Sequence changes in a minibinder against a head decoration protein

A lysine in a loop of the target, a head decoration protein from a bacterial source, gave this site its most distinctive feature: a long hydrocarbon stem for a binder to lean on, ending in a positive charge. Near it lay a helix bearing a phenylalanine, and strands that mixed aliphatic side chains with more lysines.

Target sequence: MSNFIGANVTNVTKKNQSDVVIKKVISTVANVTLPEGEEVLEPGQVLVTMNGGATFDVAAVDAEANGILCEALTATGDAEVLLIGVVREKYLTGLDVSHKEHLFANKIILK

Starting sequence of the 66-residue minibinder: YLEYLKEFLSEERLKAKSLKELKKVAKQLRELISDLEIEDPDDPKAIQARAELKELLGMVEKVINQ

This is the structural model for those sequences.
């Protein structure tokens, strides 16, 4: 019975995070770096932190990816990052096969 | 990996959260564990993940019940 009253209209207006994140169990606000040459990082960007969540960077190939960007980032700064939850694999940005074992080990489940 | 997540779920950090927030996290953890049991019941990685998620859930529930 979910979405019974006008839900289709409401759900269509928010496609970014809701397209990517199926279940948000634990997230945090953390500093995320916008790489030089990028204008925006979209929700679903695969991220990595090596300092306990103080800062997150775009995960390079072979990085121990442990976060997913929940909102668009237009400049280096604070943004919501998913730490534990379920995401749709096909909507992730920058996902490499090398990341998948790390995301799962960090309890970010790809569907 | 689990050691990293335990830092976010330390007793001190969990006590700083409201009871409503803690109950929501516990509910979401139970749902995630259940989803893994239904979808990947026999996958060794999923079995390990469920065990680790149950440990995290126990930490949250301990704080809820204090």
């Amino acid at each position: 019975m979910s979405n019974f009253i006008g839900a289709n209209v409401t759900n269509v207006t928010k496609k970014n995070q809701s397209d990517v994140v199926i279940k948000k169990v634990i997230s945090t606000v953390a500093n995320v770096t916008l790489p030089e040459g990028e204008e925006v990082l979209e929700p679903g960007q695969v991220l990595v932190t090596m300092n306990g969540g103080a800062t997150f960077d775009v995960a390079a190939v072979d990085a121990e990816a442990n976060g997913i960007l929940c909102e668009a980032l237009t400049a280096t700064g604070d943004a919501e990052v998913l730490l534990i939850g379920v995401v749709r694999e096909k909507y992730l940005t920058g996902l490499d096969v090398s990341h998948k074992e790390h995301l799962f080990a960090n309890k970010i489940i790809l569907k | 990996y689990l050691e990293y997540l335990k830092e976010f779920l330390s007793e001190e950090r969990l006590k700083a959260k409201s009871l409503k927030e803690l109950k929501k996290v516990a509910k979401q953890l139970r749902e995630l564990i259940s989803d893994l049991e239904i979808e990947d019941p026999d996958d060794p990685k999923a079995i390990q993940a469920r065990a680790e998620l149950k440990e995290l859930l126990g930490m949250v529930e301990k704080v809820i019940n204090q």

Binding was never measured, and every structure and outcome described here is a computed prediction.

In the starting model, binder Y1 lay against target H102, A105 and N106, while helix 1 ran across target I26, G52, G53, L83 and I84. Binder helix 3 followed the strand carrying target K23, V25 and I26 and also reached K111. Helix 4 faced target F104 and the loop lysine, K107. Each trial below was compared with the parent sequence, meaning the best design up to that point. All mutations were in the binder.

1. Under E52Y, the predicted interface with the target became weaker. Binder E52, in helix 4, had rested against target K107 and formed a salt bridge with it. The tyrosine could not be placed reliably, so its contacts were uncertain. A neutral ring cannot replace a carboxylate as the counter-charge to a lysine, which probably accounted for the loss. E52 was retained.

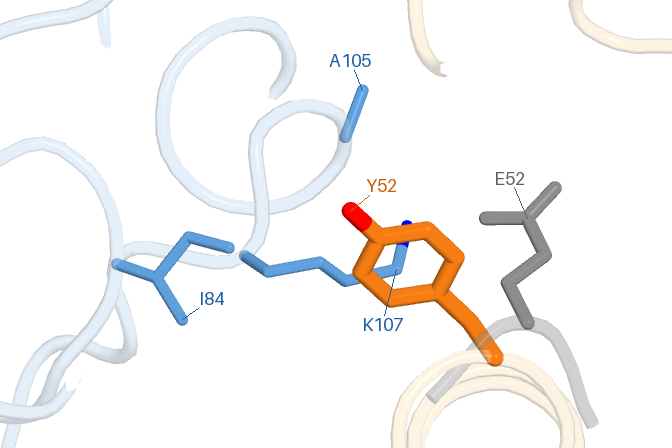
E52Y is shown with the old side chain in gray, the new one in orange, and target I84, A105 and K107 in blue. Only one of the repeated predictions is pictured each time, with dashes for its possible hydrogen bonds; only those that persist from model to model count as bonds in the text.

2. For Q28Y, the computed result was about level with the parent sequence. In helix 3, the glutamine had touched target V25, whereas the tyrosine spread along target K23, K24 and V25. There was evidently room for a ring beside this strand, but covering more of it brought no clear benefit, and the mutation was not kept.

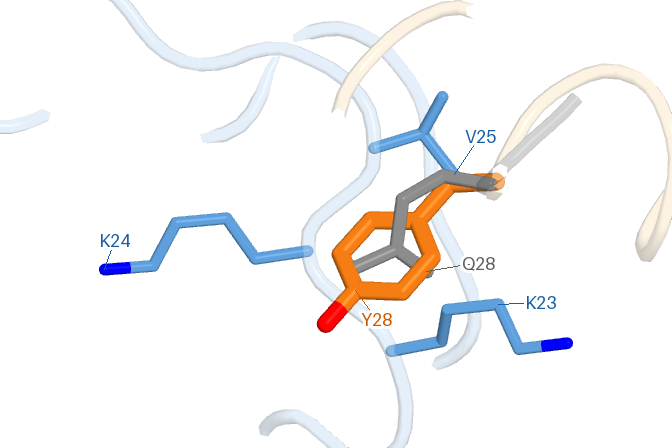
Q28Y is shown with target K23, K24 and V25.

3. L29I rendered the binder neither more nor less potent in the prediction. Binder L29, also in helix 3, had sat against target V25, which the isoleucine only grazed. Isoleucine is similarly hydrophobic but branches closer to the backbone, and the result suggested that a snug fit here was not critical. The parent sequence stayed as it was.

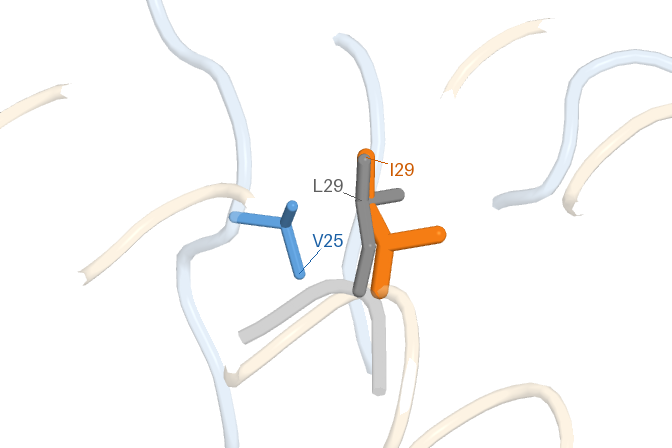
L29I is shown beside target V25.

4. In the L53R variant, modelled recognition of the target was far poorer. Binder L53, in helix 4, had lain against target K107, while the position of the arginine remained unresolved. A likely explanation was that the mutation both removed a nonpolar partner for the lysine's stem and brought a like charge close to its tip. The leucine stayed.

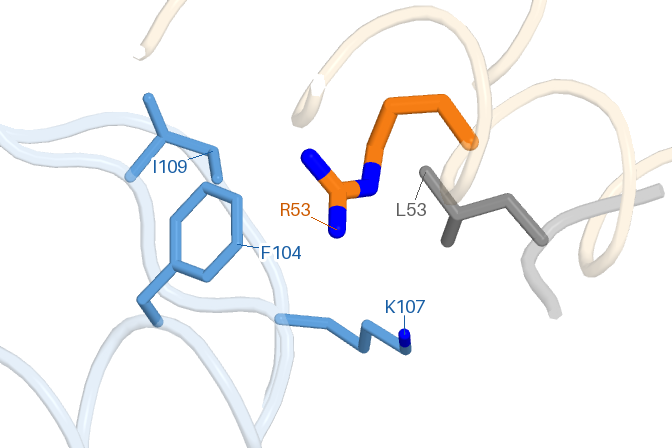
L53R is shown with target F104, K107 and I109.

5. When E39K was evaluated, the binder was predicted to bind about as strongly as the parent sequence. Binder E39, in helix 3, had formed a salt bridge with target K111, and the lysine found no lasting contact. Since even a charge reversal was tolerated, this pair seemed to contribute little, as is common for salt bridges exposed to water. The mutation was not carried forward.

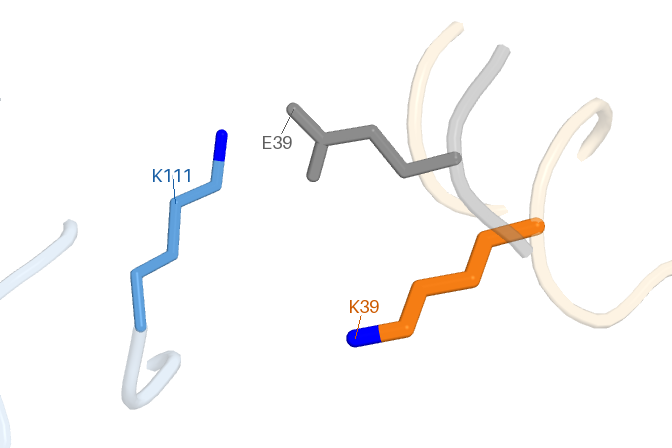
E39K is shown with target K111.

6. With Y1S engineered in, the binder was expected to be a far tighter partner for the target. The tyrosine at the binder's N-terminus had hydrogen-bonded to target H102 and leaned on H102, A105 and N106. The serine gave up those contacts and made a backbone hydrogen bond to target N106. A small side chain may have let the main chain settle against the target helix in a way the bulky ring had prevented. Y1S entered the parent sequence.

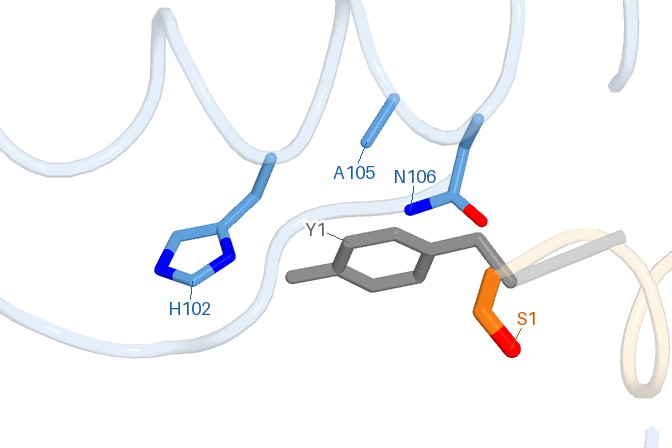
Y1S is shown with target H102, A105 and N106.

7. Under L56F, the modelled interface weakened. Binder L56, in helix 4, had only brushed target I84. The phenylalanine instead met target I26, and binder Q28 gained a hydrogen bond to target K23. These added contacts did not explain the decline, although a rigid ring may have been awkward to accommodate. L56 was retained.

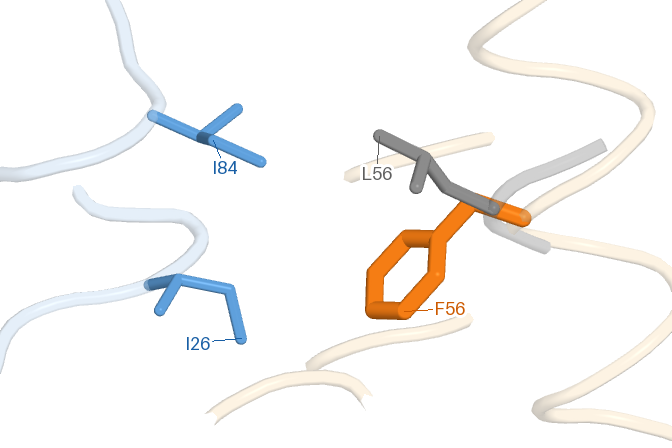
L56F is shown with target I26 and I84.

8. For L53A, the prediction was a large regression from the parent sequence. The alanine scarcely reached target K107, which the leucine had supported. Elsewhere, binder L5 gained contact with target L83, and binder A46 with target F104. However, binder V25 parted from target I26, binder A49 left target F104, and binder E39 lost its salt bridge to target K111. Together with L53R, this suggested that position 53 needed nonpolar bulk, perhaps to seat the wider interface as well as to cover the lysine. The mutation was dropped.

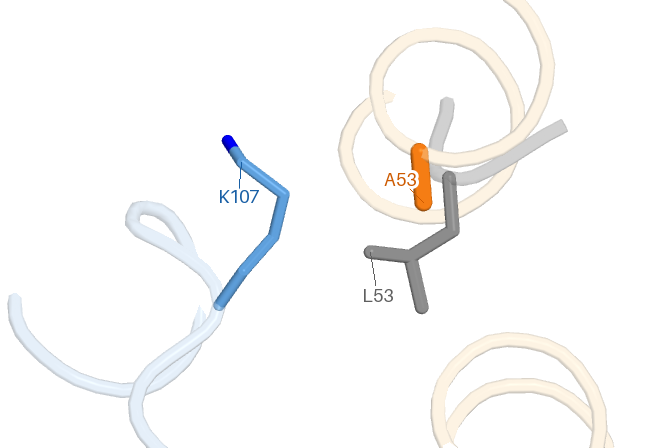
L53A is shown beside target K107.

9. V25R made the binder less potent in the computed comparison. Binder V25, in helix 3, had rested on target I26, and the arginine did too, so the contacts alone did not account for the result. Placing a charged group beside a hydrophobic strand residue may have cost it some hydration without supplying a polar partner. The valine stayed.

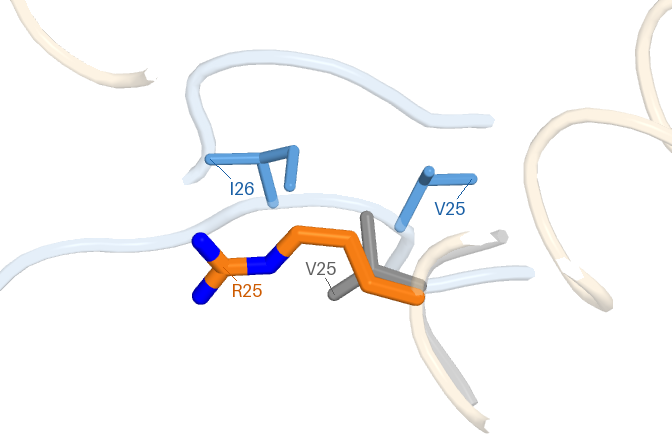
Binder mutation V25R is shown with the target's V25 and I26.

10. In the A46M variant, predicted recognition of the target was essentially unchanged. Binder A46, in helix 4, had been almost out of reach of target F104. The longer methionine lay against that ring, but binder A49 lost its contact with target K107. The gain and the loss may have offset each other, and the parent sequence kept its alanine.

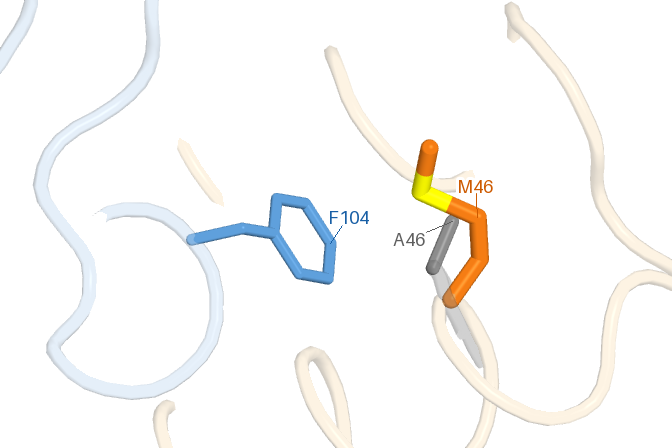
A46M is shown beside target F104.

11. On evaluation, the E31D binder was expected to bind about as strongly as the parent sequence. Both glutamate and aspartate at this helix 3 position formed a salt bridge with target K23. The flexible lysine could presumably adjust to an acid shorter by one methylene group. E31 remained in place.

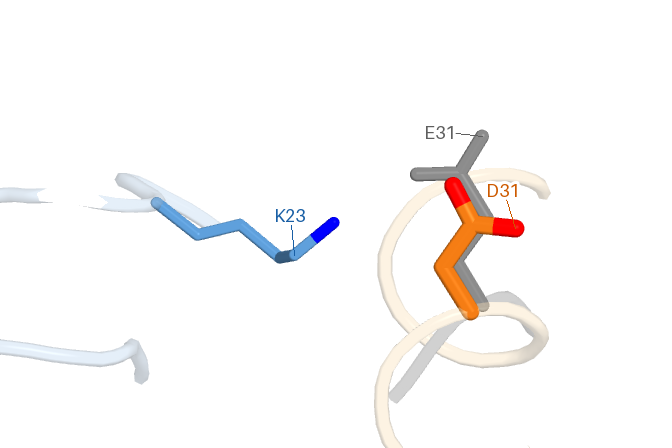
E31D is shown with target K23.

12. With S1H introduced, the binder became a looser partner in the model. The histidine touched target A105 but lacked the serine's backbone hydrogen bond to target N106. Both ring-bearing residues tried here, tyrosine and histidine, had now ranked below serine, supporting the inference that a small residue and a main-chain bond suited this spot better than side-chain packing. S1 was retained.

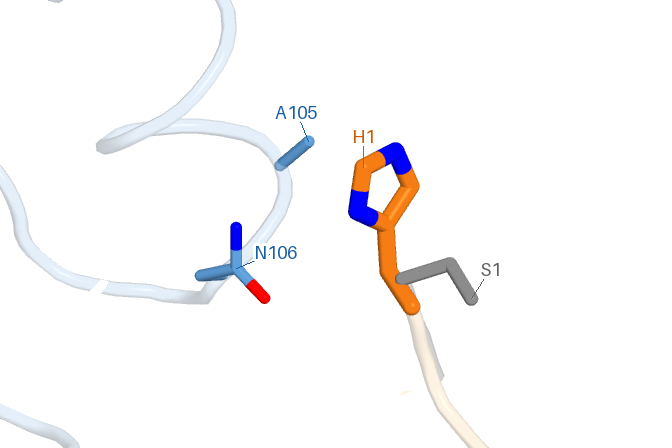
S1H is shown with target A105 and N106.

13. Under F8Y+L56M, the interface was predicted to grow weaker. In the parent sequence, binder F8 in helix 1 had contacted target T28, G52, G53 and L83. The tyrosine kept T28 and L83 but lost the loop glycines. In helix 4, binder M56 pressed on target I84, which the leucine had only skimmed. The added hydroxyl may have shifted the ring off the loop, but neither mutation was tried alone, so either could have been responsible. Neither was kept.

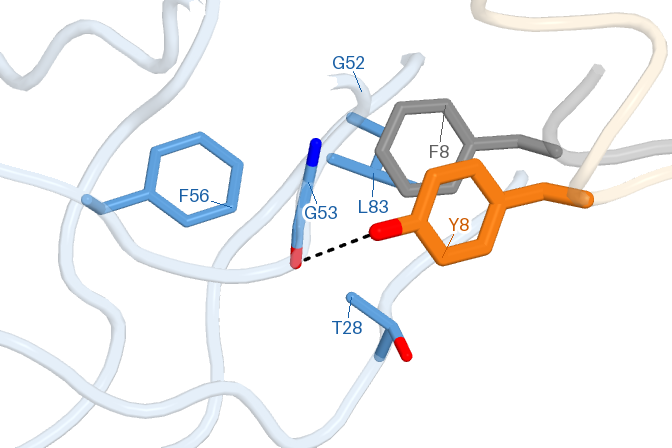
F8Y is shown with target T28, G52, G53, F56 and L83.

14. For L9M, the computed result was an improvement on the parent sequence. Binder L9, in helix 1, had sat against target I26, whereas the methionine made only glancing contact with target I26 and I84. The contacts offered no clear reason for the gain. Possibly an unbranched, flexible side chain fitted more easily beside these isoleucines. L9M joined Y1S in the parent sequence.

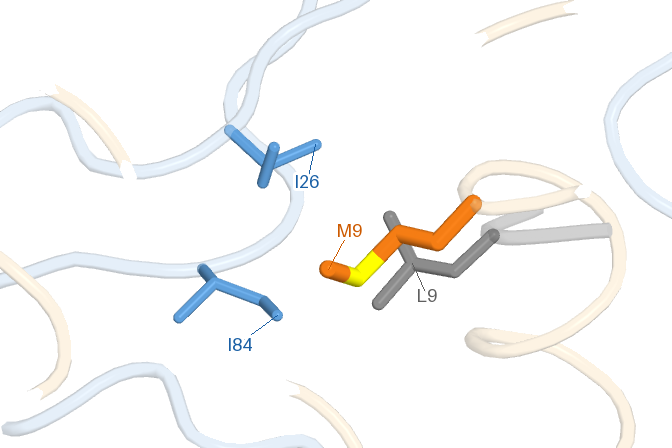
L9M is shown with target I26 and I84.

15. Q28E+A49M lowered the binder's predicted potency. Binder Q28 had by now been touching target K23 and V25 and hydrogen-bonding to the backbone of target K24. The glutamate kept the packing but lost the bond, plausibly because a carboxylate cannot donate hydrogen bonds as an amide can. In helix 4, binder M49 kept the alanine's contacts with target F104 and K107 and extended to I109. The altered polar group, crowding near the loop lysine, or both could have caused the decline. The pair was set aside.

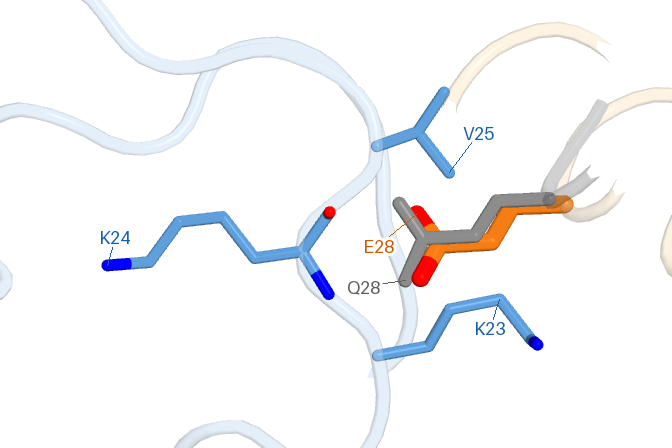
Q28E is shown with target K23, K24 and V25.

16. In the Y4F+F8Q variant, modelled recognition of the target was better. In helix 1, binder Y4 had contacted target T49, G52 and N66, and the phenylalanine exchanged N66 for the hydrophobic L83. Binder Q8 gave up the former ring's packing on target T28, G52 and G53, stayed against L83, and hydrogen-bonded to the backbone of G52. Glycine leaves its backbone accessible, which may have suited an amide partner. Elsewhere, binder L32 came against target K23 and V25, while binder Q28 lost its bond to target K24, suggesting that bond was dispensable. Neither mutation could be credited alone, and both were carried forward.

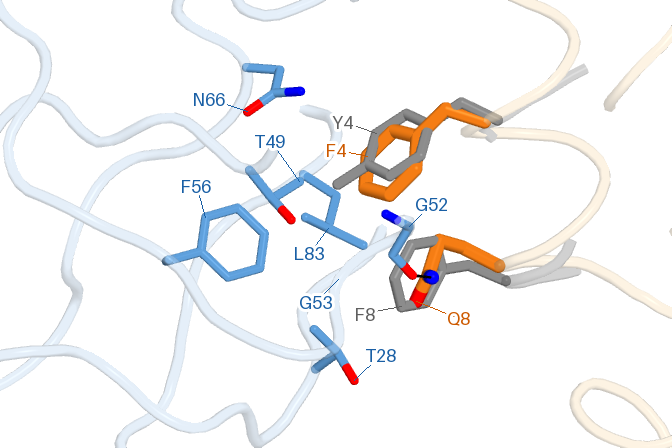
Y4F+F8Q is shown with target T28, T49, G52, G53, F56, N66 and L83.

The best design of the series carried Y1S+Y4F+F8Q+L9M. It ranked far above the starting design in the predictions, and its interface was modelled with confidence.

Final sequence: SLEFLKEQMSEERLKAKSLKELKKVAKQLRELISDLEIEDPDDPKAIQARAELKELLGMVEKVINQ

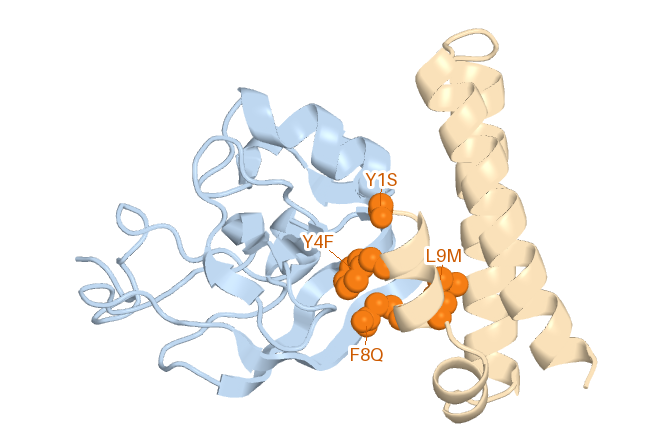
The whole final complex is shown with the target in pale blue, the binder in pale orange, and the side chains that differ from the start as orange spheres.

Around target K107, the predictions favored a binder that served both parts of the lysine, with an acid at position 52 for its charge and a substantial nonpolar side chain, leucine, at position 53 for its stem. Binder A49 and L36 covered the nearby target F104. At the N-terminus, the preference was strongly for a small residue, serine, with a backbone hydrogen bond to target N106. Along helix 1, the favored arrangement combined phenylalanine at position 4 with glutamine at position 8, against target G52 and L83. Binder L5 lay on target I84, and methionine at position 9 and valine at position 25 gave target I26 nonpolar neighbors.

The rest of helix 3 appeared more forgiving, since Q28Y, L29I, E31D and E39K each made little difference. The predictions disfavored arginine or alanine at binder position 53, rings at positions 1, 52 and 56, and arginine at position 25, as well as the pairs F8Y+L56M and Q28E+A49M. Larger side chains that reached more of the target did not reliably help. What the predictions favored was matching chemistry: charge and nonpolar cover at the loop lysine, uncharged packing on the hydrophobic strand residues, and hydrogen bonds involving the backbone at target N106 and G52.